The target was a bacterial bis(5'-nucleosyl)-tetraphosphatase (asymmetrical).

Target sequence: MPQTKACGFLIVKGNPIESFLLMKHPKRWDLPKGHVDEGETDMQCALRELEEETGISAEDITVDPNFRYQLQYVVNYKKKFGGADTLKTVVYFLARLDKEVELNLTEHGDAQWFAWDPPHEIQEQTINPLLAAVAQHVGRTA

Starting minibinder: QRLPIRLDGREVRFSPRNQRLLDEFYEELVAQVRADQGPNVPLDVEITPKRLPDGSLAINMRFFVRDASGERVFVRAGPLILPL

Predicted complex (target, then binder):
């Protein structure tokens, strides 16, 4: 079965967390992420895509080494000639923004900082369950 | 050891393909935890199935290790989403 992987970040402000960053797409919210290039680690991919999509560099953040969220699902890419099922993996890391930075949104039209107030009901696809996992993680490390 | 997946009080029966995907997903996350935390670390796993509106099943897994005091530390999360 063909496989694809994308890696990205949930970026938060504050300690304890006060807000988090989502990317605005035409019909949904998403996180800065993209497909892993050949030879990249998951973290290298997530850092590259973060900078490409937001202008936030690795030196602007502190990555939480103890948080990794891995979503997997099967998709069927129906094409003109038929398509095989594909196993898609998305990995999200957690990092705190340590510096005020001006976002550079070269590929997305907008981004928004959301107030941290779990439980969240923003979007059932990915966003709500990811934020719930972060809430559980930070509550256990306190 | 295989963990039964129960939904509405009944064990879910997966196709051979979906059973393999479930087993591989679980084994991959366990291997990641052991690579980061140690090969013999005690693991606790919480598995929470949820039926989605499109008829698929989201299998949420939450992984914990135990620290020196015996307290659980949350270290991995992730859903596997399978068509039923």
């Amino acid at each position: 079965m063909p496989q694809t992987k994308a890696c990205g970040f949930l970026i938060v402000k504050g300690n304890p967390i006060e807000s988090f960053l989502l990317m605005k797409h035409p019909k949904r919210w998403d996180l800065p992420k993209g497909h892993v290039d050949e030879g990249e680690t998951d973290m290298q991919c997530a850092l590259r895509e973060l900078e490409e999509e937001t202008g936030i560099s690795a030196e602007d953040i502190t990555v939480d080494p103890n948080f990794r969220y891995q979503l997997q699902y099967v998709v069927n890419y129906k094409k003109k000639f038929g398509g095989a099922d594909t196993l898609k993996t998305v990995v999200y890391f957690l990092a705190r923004l340590d510096k005020e930075v001006e976002l550079n949104l070269t590929e997305h039209g907008d981004a928004q900082w959301f107030a941290w107030d779990p439980p969240h009901e923003i979007q059932e696809q990915t966003i709500n369950p990811l934020l719930a996992a972060v809430a559980q993680h930070v509550g256990r490390t306190a | 050891q295989r963990l039964p997946i129960r939904l509405d009080g009944r064990e879910v029966r997966f196709s051979p393909r979906n059973q393999r995907l479930l087993d591989e997903f679980y084994e991959e996350l366990v291997a990641q935890v052991r690579a980061d935390q140690g090969p013999n670390v005690p693991l606790d796993v919480e598995i929470t199935p949820k039926r989605l509106p499109d008829g698929s099943l989201a299998i949420n897994m939450r992984f914990f290790v135990r620290d020196a005091s015996g307290e659980r530390v949350f270290v991995r999360a992730g859903p596997l989403i399978l068509p039923l």

All structures and binding changes here came from computed predictions of each variant's interface, not from measurements.

Q32F with L80I appeared highly detrimental to predicted binding. In the starting design, helix residue Q32 hydrogen bonded to the target's R68 and Q70, and strand residue L80 lay against its Q72. Phenylalanine cannot make those hydrogen bonds, which may have mattered, but the variant could not be placed reliably. The starting design remained the current lead.

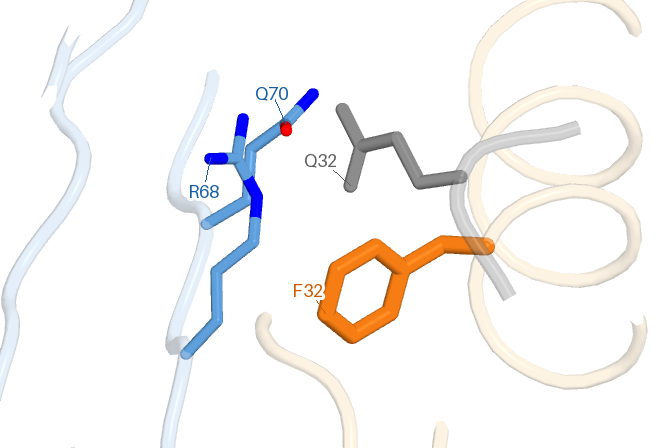
Q32F beside target R68 and Q70, with the old side chain gray, the new one orange and target residues blue. Dashes in these pictures mark polar contacts in a single prediction; the description keeps to bonds found in a majority of the models.

Per the model, L29V, G78N and I81F together probably lowered affinity sharply. L29 had rested on target Q70, G78 had grazed it, and I81 had packed against target L71 and Y73. With no dependable pose, crowding by the two larger strand residues was only a possibility.

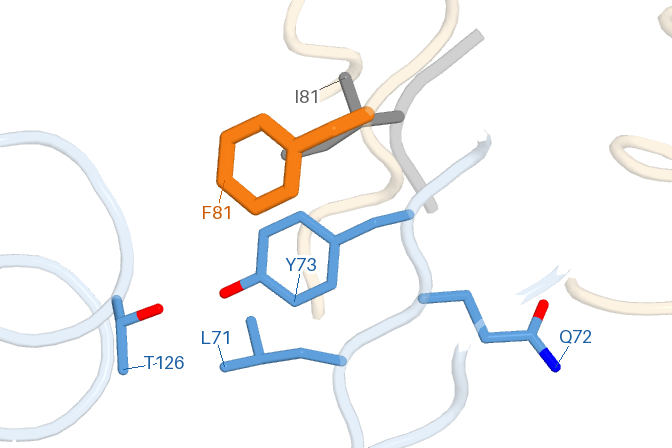
I81F with target L71, Q72 and Y73.

The modelled interaction of the L21I, Q32G and R72W variant lost much strength against the current lead. L21 had contacted target L87, while R72 had no stable partner. The new arrangement was uncertain, but glycine removed Q32's hydrogen bonding group and may have loosened the helix.

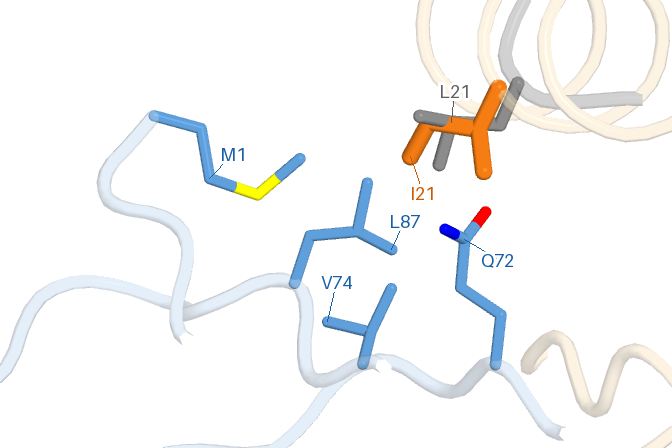
L21I with target M1, Q72, V74 and L87.

The E28H, G78N and I81Y variant was predicted to associate far less readily. E28 had hydrogen bonded to target Q70 and Q72, and I81 had paired its backbone with that of Q72. Both the helix and strand contacts may have suffered, though no trustworthy complex emerged to show it.

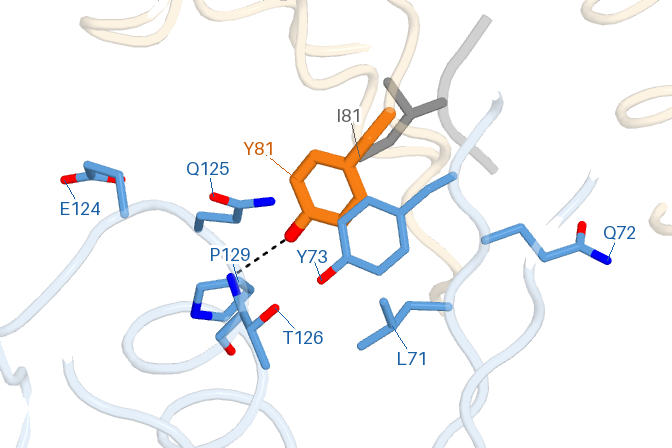
I81Y with target L71, Q72, Y73 and Q125.

E28L with F74M appeared detrimental to modelled binding. Leucine lost E28's hydrogen bonds and found no lasting contact. M74 kept F74's packing on target Q136 and H137, traded F67 for A133, and added a backbone hydrogen bond to H137. Binder R17, L29 and Q32 also lost contacts, suggesting a less well seated helix.

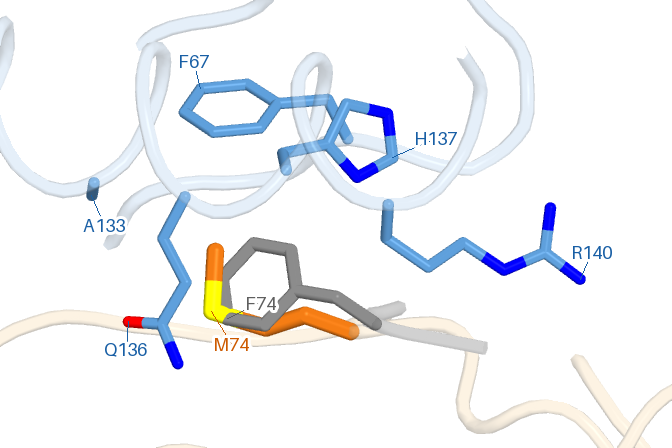
F74M with target F67, A133, Q136 and H137.

According to the model, E28T with F74K probably cut affinity severely, and the binder's position was unresolved. Threonine may have been too short to reach the target glutamines, while lysine put a charge where an aromatic ring had met target F67, Q136 and H137.

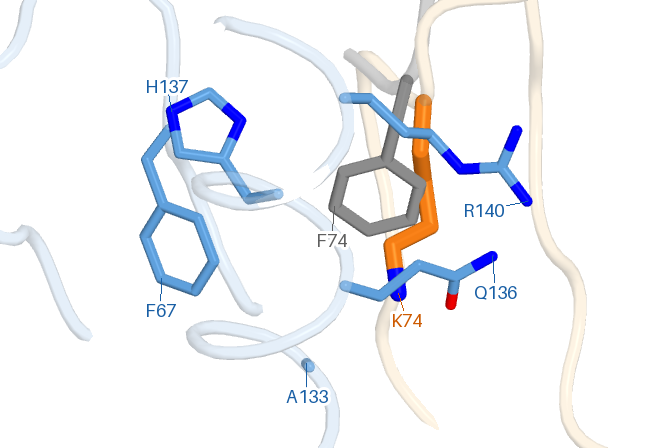
F74K laid onto the earlier pose, near target F67, Q136 and H137.

With Q32K, F64A and L80H, the computed interaction was much weaker than the current lead's. F64 had only brushed target Q136, whereas Q32 and L80 had firmer contacts with target R68 and Q72, respectively. Repulsion between lysine and R68 was plausible, but there was no reliable structure to check.

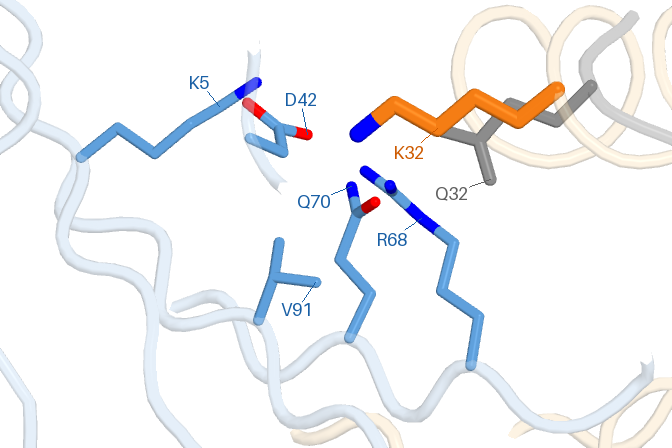
Q32K laid onto the earlier pose, near target R68 and Q70.

The L29E and L80Y variant was expected to bind far less readily. The two leucines had packed against target Q70 and Q72. A charge and a bulky ring may have fitted those close contacts poorly, although the variant's placement was uncertain.

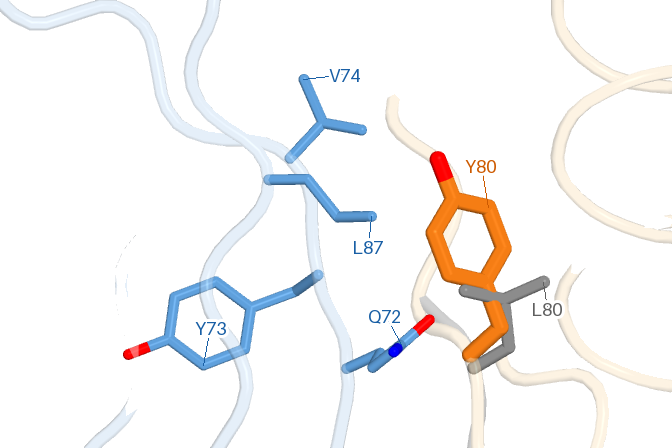
L80Y laid onto the earlier pose, near target Q72, Y73, V74 and L87.

L21E with Q32E looked very harmful to predicted binding and gave no convincing complex. Glutamate at 32 might in principle have paired with target R68, but the one at 21 replaced a hydrophobic contact with target L87, where burying a charge would be costly.

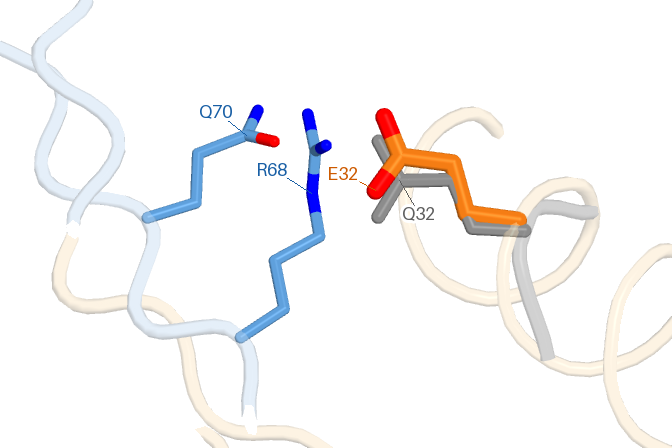
Q32E laid onto the earlier pose, near target R68 and Q70.

The model suggested that R17M with F25V probably lowered affinity. R17 had formed a salt bridge with target D85 and packed on M1, whereas neutral methionine hardly reached D85. V25 still touched target Q72, as F25 had, so the lost charge pair was the more visible explanation.

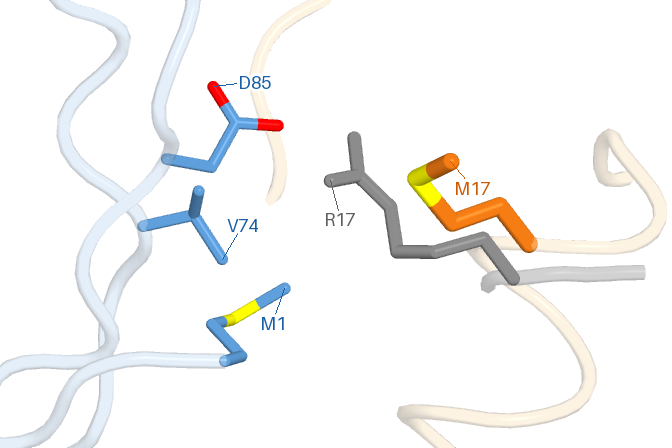
R17M with target M1, V74 and D85.

The predicted interaction of the Q37Y and F74P variant gained greatly in strength. Q37 had scarcely reached target N66, but the longer tyrosine both packed against it and hydrogen bonded to it. P74 gave up the contacts with target F67 and Q136, stayed against H137 and made a backbone hydrogen bond to it. Proline may have steadied the local backbone, though neither replacement was tested alone. Both were carried forward in the new lead.

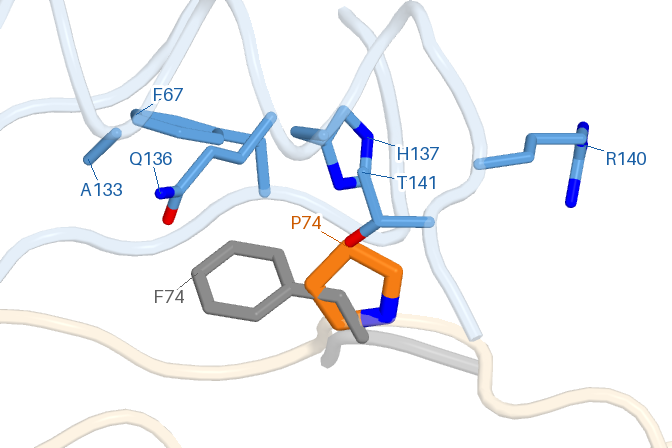
F74P with target F67, Q136, H137 and R140.

The Q32K and P74A variant was modelled as associating far less readily than the current lead, with no settled pose. Lysine again put a positive charge where glutamine had bonded to target R68, and alanine may have relaxed the backbone that proline presented to target H137.

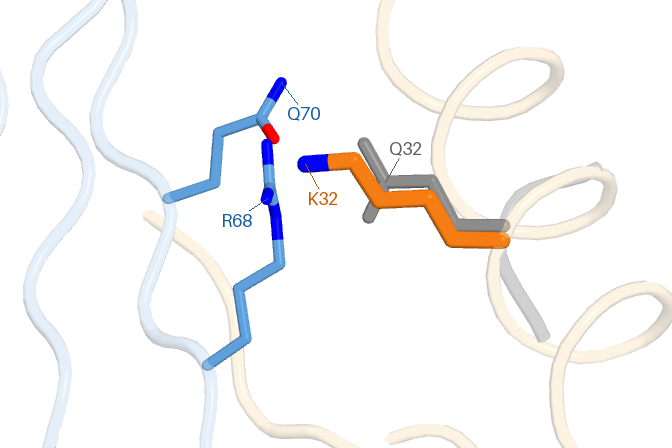
Q32K laid onto the earlier pose, beside target R68 and Q70.

F64Y, P74K and G78V together appeared strongly detrimental to computed binding. F64 had lacked a steady contact, P74 had met target H137, and G78 had skimmed target Y69 and Q70. Losing proline's rigidity or crowding the strand with valine could have contributed, but the geometry was too uncertain to tell.

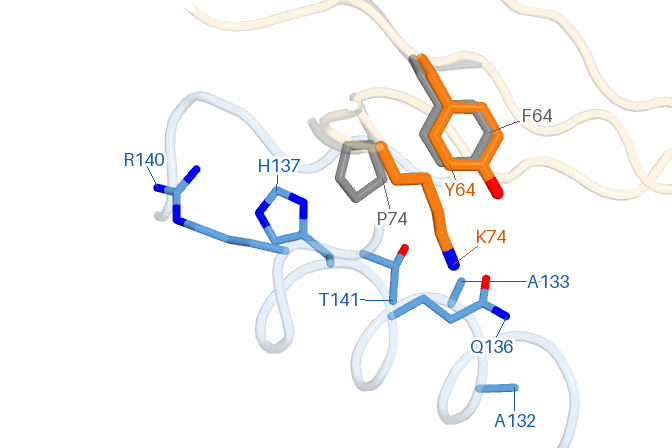
P74K and F64Y laid onto the earlier pose, near target Q136, H137 and R140.

Per the model, E28L with A77L probably reduced affinity a great deal. E28 had hydrogen bonded to target Q70, while A77 had paired with the backbone of target R68 and Q70 and sat against Y69. No credible pose resulted; leucine's bulk at 77 may have hindered that pairing.

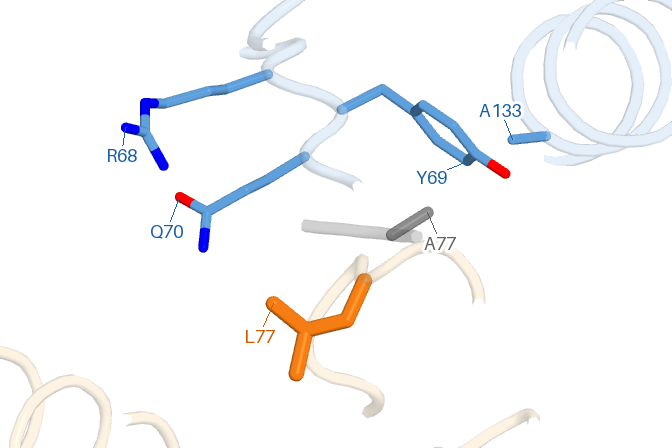
A77L with target R68, Y69, Q70 and A133.

The modelled interaction of the E24R, R76Q and P79R variant gained strength over the current lead. E24 had had no regular partner, but R24 hydrogen bonded to target Q3. Q76 replaced a like-charge encounter with target R68 by a hydrogen bond. P79 had packed on target Y69 and L71 and paired with Q72. R79 left Y69, kept the other two, and added packing on P129, a salt bridge and hydrogen bond to E124, and backbone pairing with Q70, presumably through the amide hydrogen that proline lacks.

Binder Q32 lost its hydrogen bonds and Y37 its packing, while F25, E28 and L52 gained contacts. All three replacements were carried forward, their separate contributions unknown.

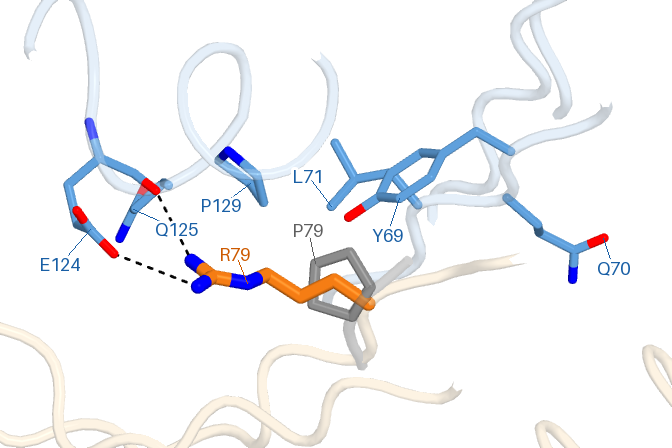
P79R with target Q70, L71, E124 and P129.

The D54N, R79E and I81L variant was predicted to associate much less readily. N54 lost the hydrogen bond that D54 had made to target Q125. E79 kept the backbone pairing but lost the links to target E124, which it probably repelled. L81 stayed on target Y73 and exchanged Q125 for L71. Together, these changes seemed to release the target's E124 and Q125 loop.

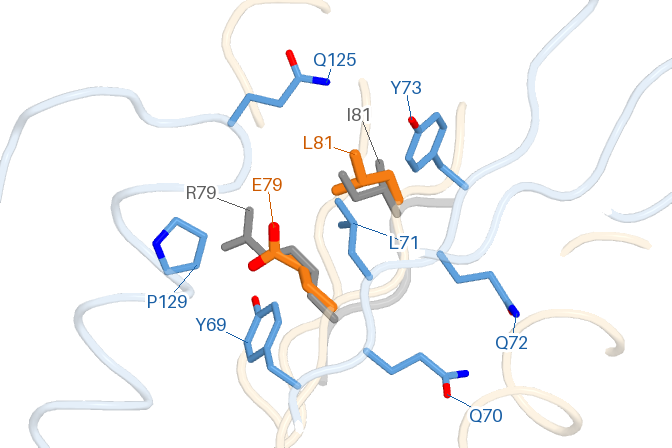
R79E and I81L with target L71, Q72, Y73, Q125 and P129.

L21V, Y37L and V75N appeared unfavorable for predicted binding. The shorter V21 retained only a glancing contact with target L87, and L37 could not replace tyrosine's hydrogen bond to target N66. N75 lost valine's faint contacts with target N66, F67 and R68. A looser hold along the helix seemed likely, as R24 also let go of target Q3.

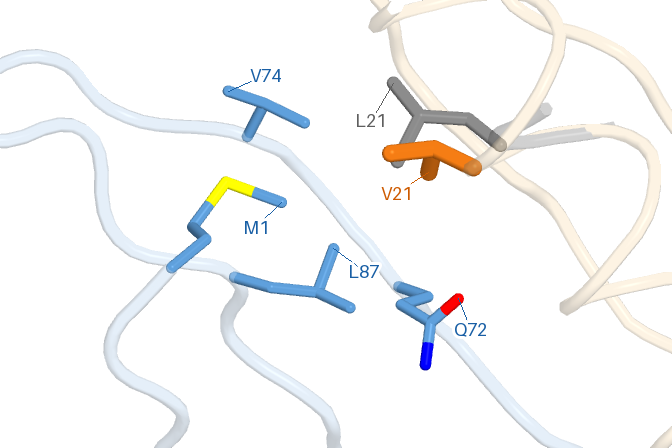
L21V with target M1, Q72, V74 and L87.

By the model's estimate, R62P with E71M probably lowered affinity. Proline lost arginine's hydrogen bond and packing with target Q136 and may have distorted its own strand. Position 71 had no consistent contact either way. Binder R24, E28 and L52 lost contacts too.

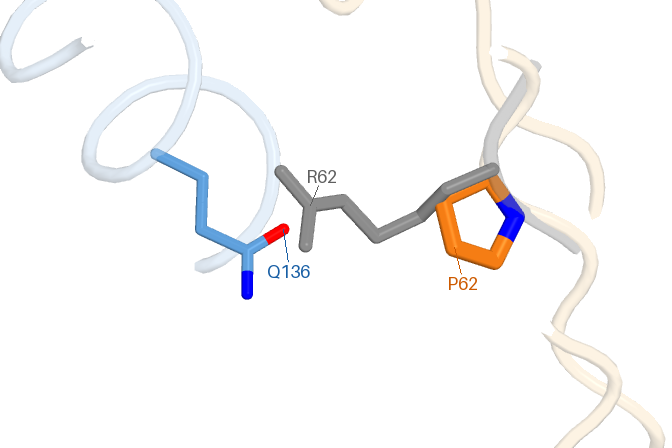
R62P with target Q136.

The computed interaction of the R72Q, A77Q and R79V variant roughly kept the strength of the current lead, which was retained. Binder Q72 lost only a marginal contact with target R140, and Q77 preserved alanine's backbone pairing and packing, so size alone could not explain the earlier A77L variant. V79 lost the salt bridge to target E124 but packed on Y69 and L71 and still paired with Q70 and Q72. Valine's preference for strands may have compensated, although the contacts did not explain why losing the R24 and E28 hydrogen bonds cost so little.

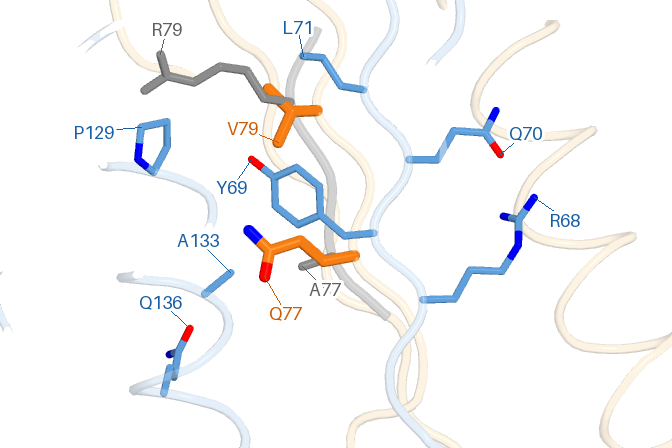
R79V and A77Q with target R68, Y69, Q70, L71 and P129.

The best design overall carried E24R, Q37Y, F74P, R76Q and P79R. It had a confidently modelled interface and was predicted to bind far better than the start.

Final sequence: QRLPIRLDGREVRFSPRNQRLLDRFYEELVAQVRADYGPNVPLDVEITPKRLPDGSLAINMRFFVRDASGERVPVQAGRLILPL

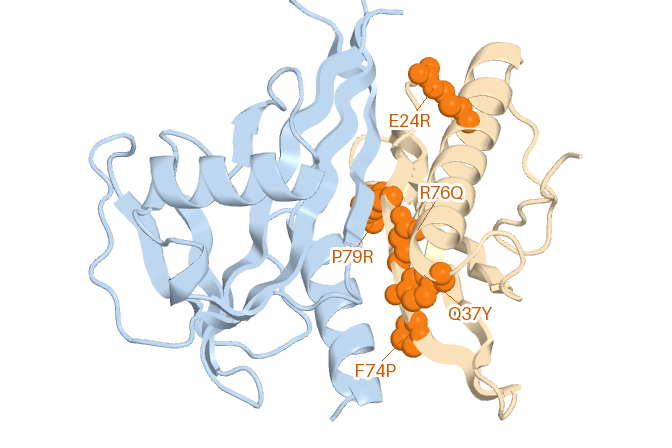
The final complex, with the target pale blue, the binder pale orange and the side chains that differ from the start as orange spheres.

The predictions favored a binder whose positions 77, 79 and 81 paired backbone to backbone with the target strand at R68, Q70 and Q72. Alanine or glutamine fitted at 77. Position 79 accepted either arginine reaching target E124 or valine packing on Y69 and L71, followed by the aliphatic L80 and I81. Nearby, the preferred designs had proline at 74 and a neutral hydrogen bonding residue at 76, facing target R68.

On the binder's helix, they favored a positive charge at 17 for target D85, hydrophobic residues at 21, 25 and 29, polar side chains at 24, 28 and 32, and tyrosine at 37 for target N66. Binder D54 and R62 added hydrogen bonds to target Q125 and Q136, respectively.

The changes to avoid, inferred only from combined replacements, were positive charges facing target R68, negative charges facing its E124 or L87, lysine at binder position 74, larger residues in place of G78, aromatic rings at 80 or 81, and proline at 62.